Nanobody design against the Bacillaceae UPF0346 protein CEF21_13365

Target sequence: MKSFYHYLMKYRHPKPKDEISRFANHAYMDHSFPKYSDEYHEISDYLELNAGYMESMAVFDEAWDLYKAESNM

Starting nanobody: EVQLVESGGGLVQTGDSLRLSCAASGSSFSSYLMAWFRQAPGKQRELVARVTTDGTTAYADFAKVRFTISRDTAKQTVYLQMSSLRPEDTAVYYCAVFRRGQEYWGQGTQVTVSS

Co-folded model of the target and the binder:
């Protein structure tokens, strides 16, 4: 089972054109990202307190919901 | 809290069509990602299709041609239209919804496709 961070990394792109790709690029460069957590609240709290790069928390919520629906396909 | 009730399963023949329904109760249903999963005996549960709140759909490879997911936001209902059914589609089909770390699952509805 992939962690959320690992799932999110598939969205990285050198020329991002949507919010999730930009989030993935920023998270990749964020050395403090909780890479091994699969707890929504831990990651949500981290991003709200530490991730000035977030365009909105709705972007994280969308990525998380996709992760939970798709991660075990 | 969200409760999900699946319906529409049953015994059908190869080549038949079947429409599954999943009614969700509670508030704010327009804000949920909604999905269908299936689990055949002895196999892992697998995603069939999902639809986001803005109506964007995605399908597993086996479902892309034969199955259509849709939602009726006013009725808080998600559908799975299945056509050209095959014996390998035999499974318990589960409805699920996802939002902000919350996920809710139905009890499942059996679909059995005979040759």

The site is mostly helical, taking in the target's Y40, H41 and much of the acidic stretch from D61 to the chain's end. The nanobody's L33 (CDR1) rests against target D65 and L66, and its framework F37 against A69. Its R50 (CDR2) lies on L66 and forms a salt bridge with E70. In CDR3, F98 covers target D65, K68 and A69, and E103 pairs with K68. R100, in the same loop, lies against target Y40 and D61, with a salt bridge to D61 and a backbone hydrogen bond to D65.

All structures and binding outcomes here are computed, not measured. Residues are numbered sequentially along each chain, not by an antibody scheme. Every substitution is in the nanobody, and each design is built on and compared with the baseline, the best design so far.

1. Q: What do T56I in CDR2 and Q102L and E103S in CDR3 do together? A: Predicted binding is much weaker. T56 and Q102 have no lasting contact with the target, whereas E103 pairs with target K68, and serine lacks the charge to do so. The variant has no reliable pose, so its new contacts are unknown. The starting nanobody remains the baseline.

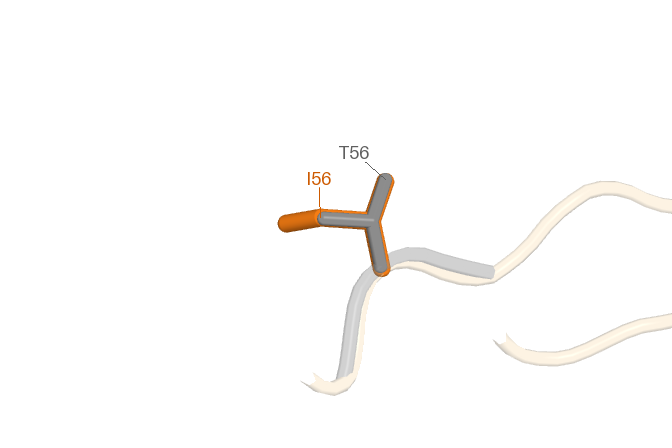
T56I on the baseline pose, with no target residue near enough to draw; close-ups show old side chains in gray, new ones in orange and target residues in blue. Throughout, dashed lines are the polar contacts of just the one model drawn; the text goes by what most predictions agree on, which may be fewer bonds.

2. Q: How does S28D in CDR1 fare with T52Q in CDR2? A: This is a poorer predicted binder. S28 makes no steady contact, and T52 only grazes target L66. Longer glutamine might fit badly there, but the model cannot place the variant with confidence, and the cause stays open.

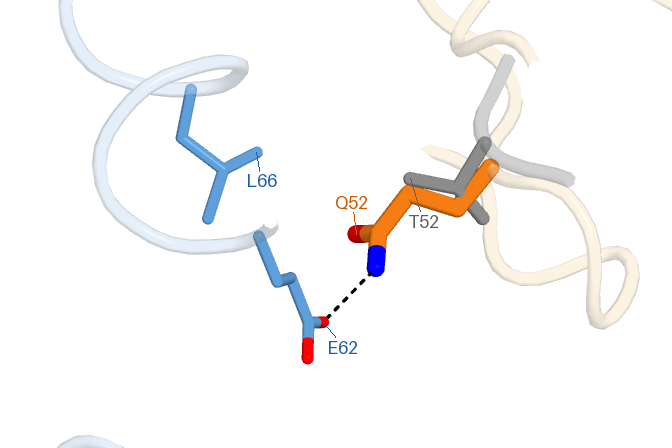
T52Q with target E62 and L66.

3. Q: What about L33I in CDR1 with E103S? A: Predicted affinity is lower. Isoleucine branches closer to the backbone than leucine and may sit differently against target D65 and L66, while serine gives up the pairing with K68. Without a dependable pose, either could be responsible.

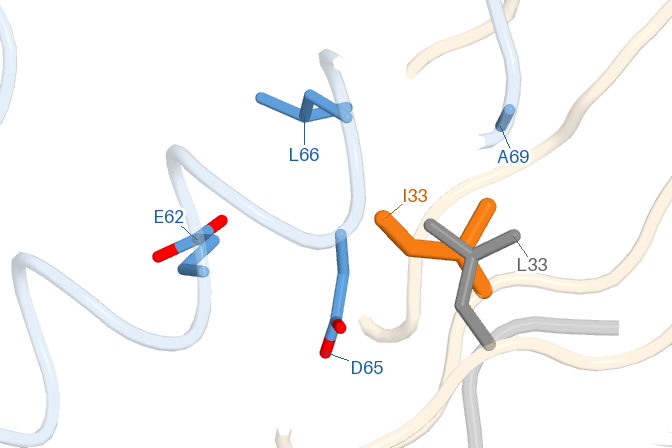
L33I with target E62, D65, L66 and A69.

4. Q: Suppose S28L, T52L and E103V put a hydrophobic residue in each CDR? A: The design is a much poorer predicted binder, and its placement is uncertain. Leucine at 52 could in principle suit target L66, but valine at 103 cannot form a salt bridge with K68. Added hydrophobicity is evidently not enough in itself.

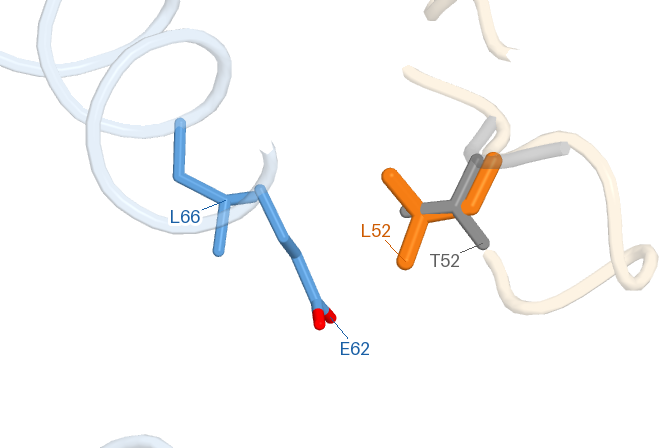
T52L on the baseline pose, with target E62 and L66.

5. Q: What follows from R50N in CDR2 with R99M and G101S in CDR3? A: Predicted affinity is far lower, and no clear pose emerges. Asparagine has neither the reach that lays R50 on target L66 nor the charge that pairs it with E70, a plausible cost. R99 only brushes target D65, and G101 skims Y40, W64 and D65.

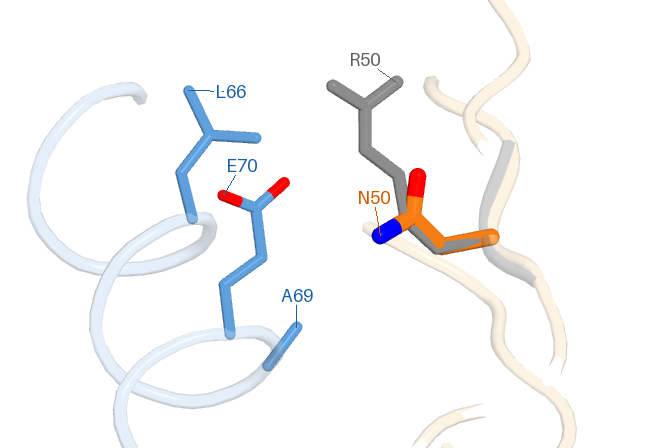
R50N on the baseline pose, with target L66, A69 and E70.

6. Q: How does CDR3 take F98Y, R99V and G101D? A: Predicted binding is much weaker. Tyrosine keeps the ring that covers target D65, K68 and A69, but the other substitutions remove a positive charge and add a negative one near D65. Repulsion is possible, though there is no trustworthy pose to check.

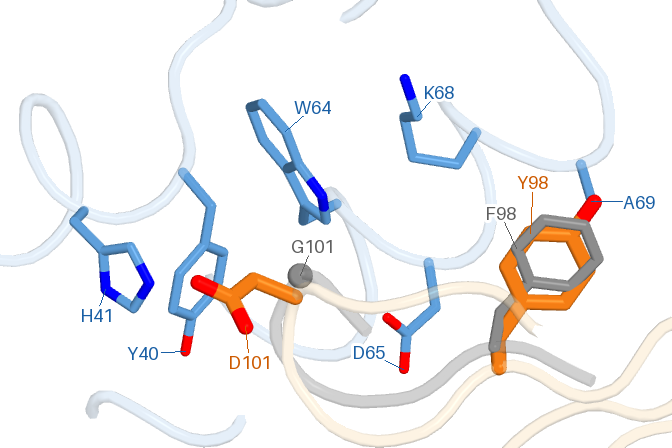
F98Y and G101D on the baseline pose, with target Y40, W64, D65, K68 and A69.

7. Q: And T52Q paired with Q102A? A: The result is a poorer predicted binder with no settled pose. T52 scarcely meets target L66 and Q102 has no regular partner, so the old contacts explain little. T52Q is shared with design 2, which casts suspicion on it without isolating it.

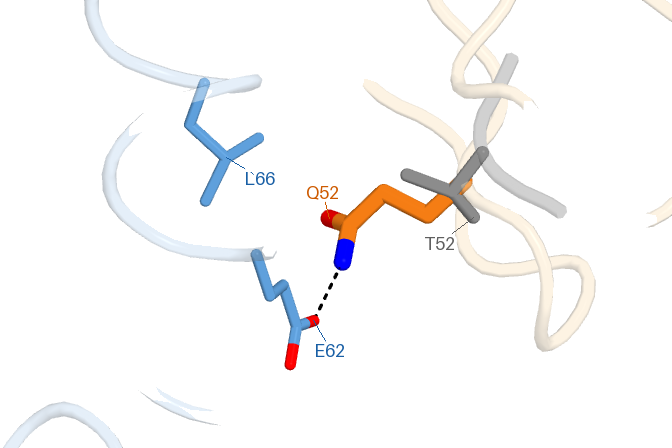
T52Q beside target E62 and L66.

8. Q: What happens with T52L and E103T? A: Predicted affinity is much lower. As in design 4, a larger side chain arrives beside target L66 and the charge facing K68 disappears. Threonine, though polar, cannot replace a salt bridge. The binding geometry is unresolved.

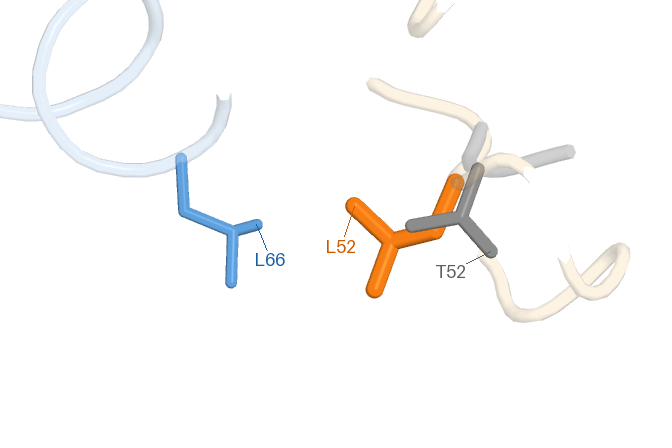
T52L on the baseline pose, with target L66.

9. Q: What if R50N is combined with R100Y in CDR3? A: Predicted binding is far weaker, with no credible pose. These arginines pair with target E70 and D61 respectively, and both replacements are neutral. An acidic surface probably needs such positive partners.

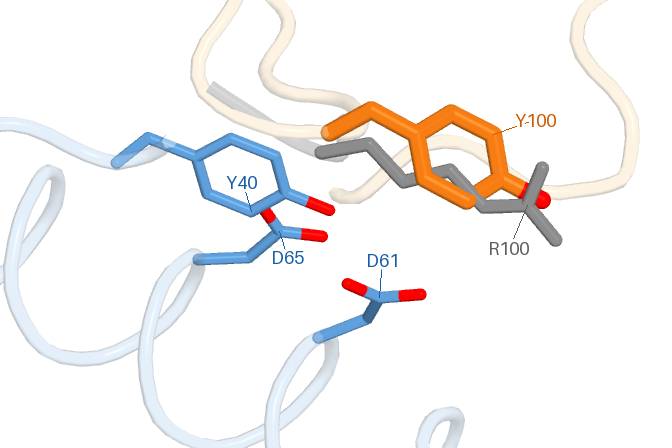
R100Y on the baseline pose, with target Y40, D61 and D65.

10. Q: How do R50L, F98M and R100N compare with the baseline? A: They make a much poorer predicted binder, which cannot be placed reliably. Leucine and methionine might preserve some nonpolar contact, but the charges facing target E70 and D61 are gone, as is the flat ring over D65, K68 and A69.

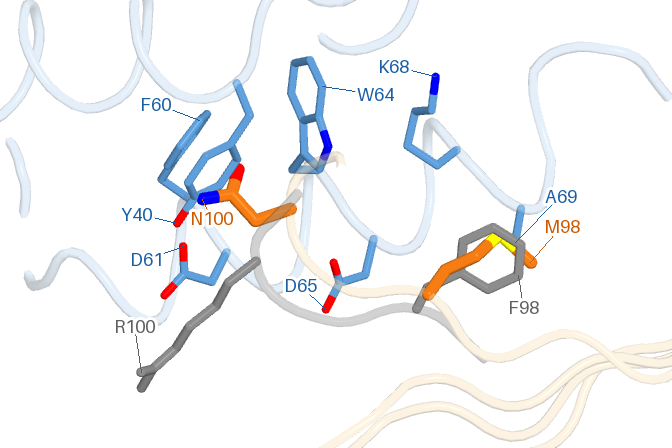
F98M and R100N on the baseline pose, with target Y40, D61, D65, K68 and A69.

11. Q: What comes of L33S with T52K? A: Predicted affinity is far lower. Serine offers little of the surface that L33 sets against target D65 and L66, which may outweigh any benefit of lysine near an acidic helix. The pose is too uncertain to tell.

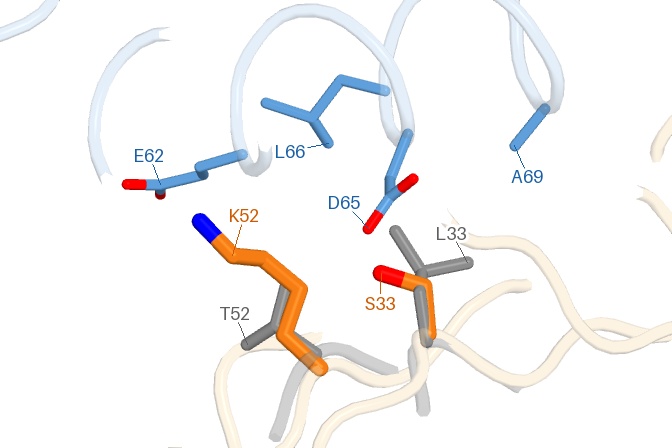
L33S and T52K on the baseline pose, with target E62, D65, L66 and A69.

12. Q: What do T56I and E103S do without Q102L? A: Predicted binding is much weaker, as in design 1, so Q102L is not needed for the drop. Losing the salt bridge to target K68 is one candidate, but with no firm pose, an indirect effect of T56I remains possible.

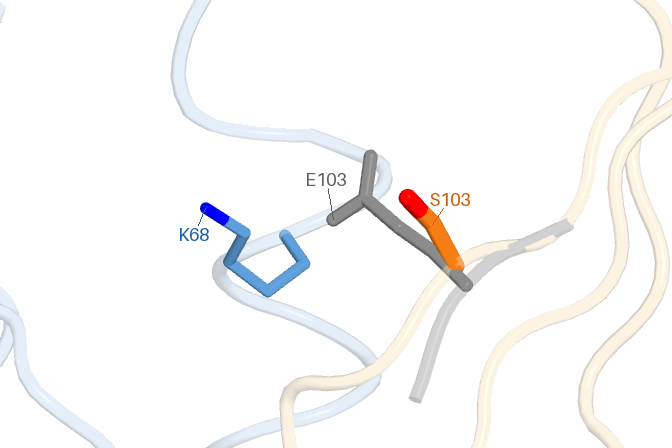
E103S on the baseline pose, with target K68.

13. Q: What about the rings of R50F and G101F, together with R99N? A: This is a far poorer predicted binder, with no well-defined pose. Phenylalanine could lie on target L66 but cannot pair with E70. Asparagine, leucine and phenylalanine at 50 all appear in weaker predictions, though never alone.

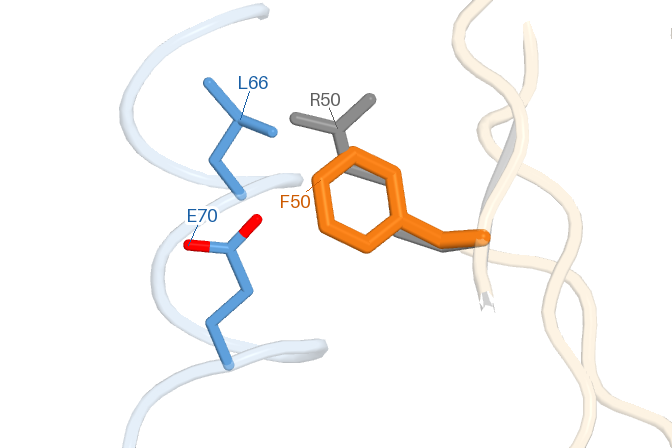
R50F on the baseline pose, with target L66 and E70.

14. Q: How do the adjacent substitutions R99N, R100Y and G101T fare? A: Predicted affinity is much lower, and the placement is doubtful. CDR3 loses both arginines near target D61 and D65. A tyrosine might stack on target Y40, but it cannot reproduce the salt bridge to D61. The baseline is still the starting nanobody.

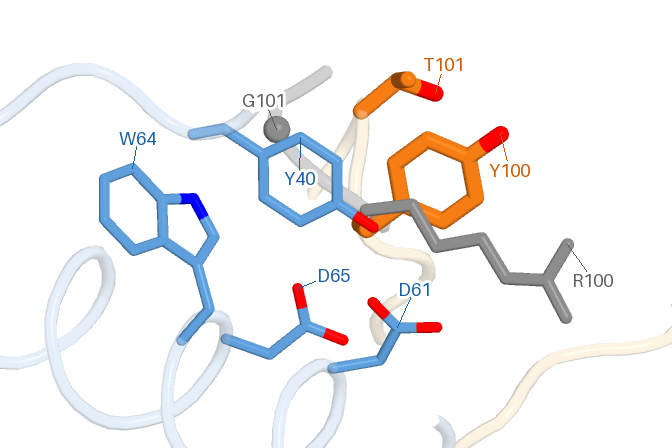
R100Y and G101T with target Y40, D61, W64 and D65.

15. Q: What happens with S31L in CDR1, G55Y in CDR2 and G101I in CDR3? A: Predicted binding is much stronger. Where glycine only skims the surface, I101 packs against target Y40, a natural pairing of a hydrophobic side chain with an aromatic ring. The nanobody's R100 gains a hydrogen bond to Y40, and its Y32 settles against target E62 and L66, while L33 leaves D65. Positions 31 and 55 have no steady contact before or after. G101I is thus the likeliest contributor, though it is not isolated. All three substitutions enter the baseline.

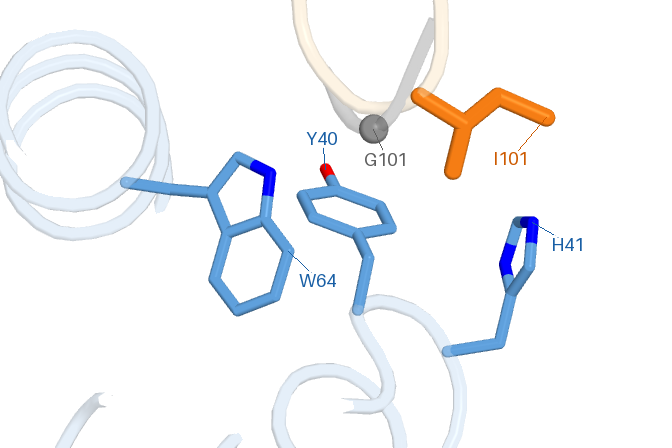
G101I with target Y40, H41 and W64.

16. Q: What do R99Y and R100H do to this baseline? A: Predicted affinity is far lower. Position 99 just brushes target D65 either way. H100 still touches and hydrogen-bonds to D61 and keeps the backbone bond to D65, but loses the salt bridge, all contact with Y40 and a backbone bond to W64. Shorter, mostly uncharged histidine seems unable to span this patch as arginine does. New contacts from the nanobody's Y32 and L33 to D65 do not compensate, and design 15 remains the baseline.

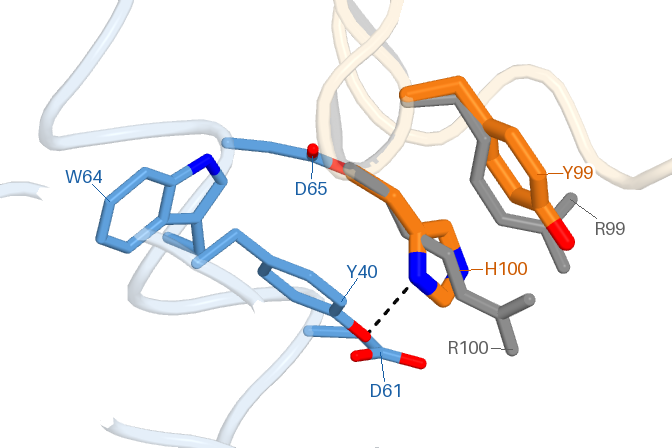
R100H and R99Y with target Y40, D61, W64 and D65.

17. Q: What if S28D is combined with F98Y? A: The design is a better predicted binder. Y98 keeps phenylalanine's contact with target K68 and A69, adds D65, and hydrogen-bonds to N72, probably through its new hydroxyl. Position 28 stays out of steady contact. The nanobody's L33 returns to D65, although Y32 leaves E62 and L66, and its D54 comes near the like-charged target E62. E103 also loses its salt bridge to K68, so that pairing cannot be essential here. Both substitutions join the baseline. Their presence in designs 2 and 6 shows how a poor combination can hide a tolerated change.

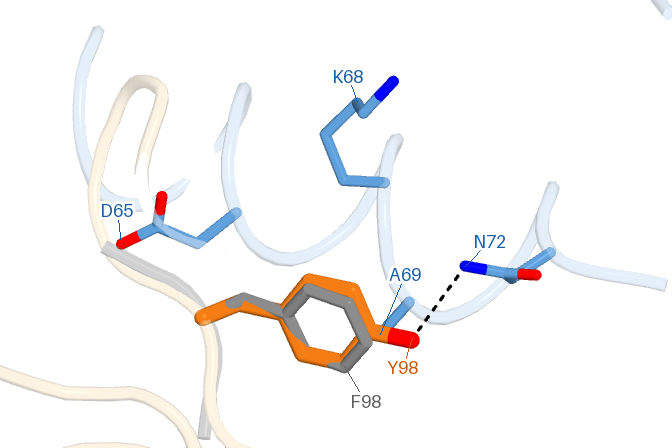
F98Y with target D65, K68, A69 and N72.

18. Q: What comes of the reversions L31S and Y98F, together with T52L? A: Predicted binding is much weaker. F98 loses the hydrogen bond to target N72 and the contact with D65, and S31 loses leucine's light touch on D65. L52 presses on target E62 and L66, which threonine only grazes, while R50 loses its salt bridge to E70, perhaps because the larger residue shifts the fit. The nanobody's L33 gains contact with A69, its R45 and W105 reach N72, and D54 moves away from E62, but these changes are not enough. The baseline stands.

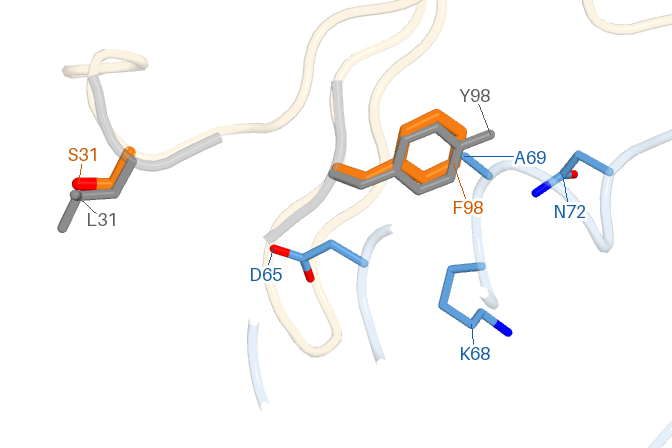
Y98F and L31S with target D65, K68, A69 and N72.

The best overall is design 17, which carries S28D, S31L, G55Y, F98Y and G101I. It is a far better predicted binder than the start, with moderate confidence in its modelled interface.

Final nanobody: EVQLVESGGGLVQTGDSLRLSCAASGSDFSLYLMAWFRQAPGKQRELVARVTTDYTTAYADFAKVRFTISRDTAKQTVYLQMSSLRPEDTAVYYCAVYRRIQEYWGQGTQVTVSS

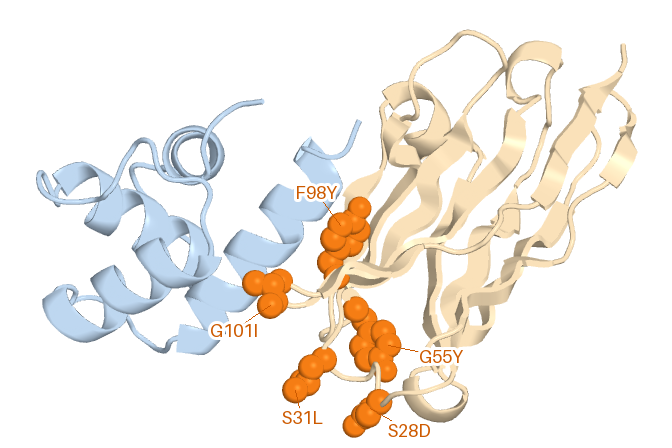
The final complex, with the target in pale blue, the nanobody in pale orange and side chains that differ from the start as orange spheres.

What does this target want? The predictions favor long, positive side chains facing its acidic residues: R50 for target E70 and L66, and R100 for D61 and Y40. They also favor hydrophobic I101 against target Y40, and Y98 with a ring over D65, K68 and A69 and a hydroxyl for N72. The nanobody's L33 supports these against D65 and L66, while framework F37 meets A69 and N72, and framework L47 meets E70.

The predictions argue against replacing either arginine, changing L33 or enlarging T52. Replacing E103 also accompanies weaker predicted binding every time, although its salt bridge is absent from the final model. The nanobody's D54 near target E62 is a possible remaining repulsion. Since every design combines substitutions, these preferences are inferences about individual positions.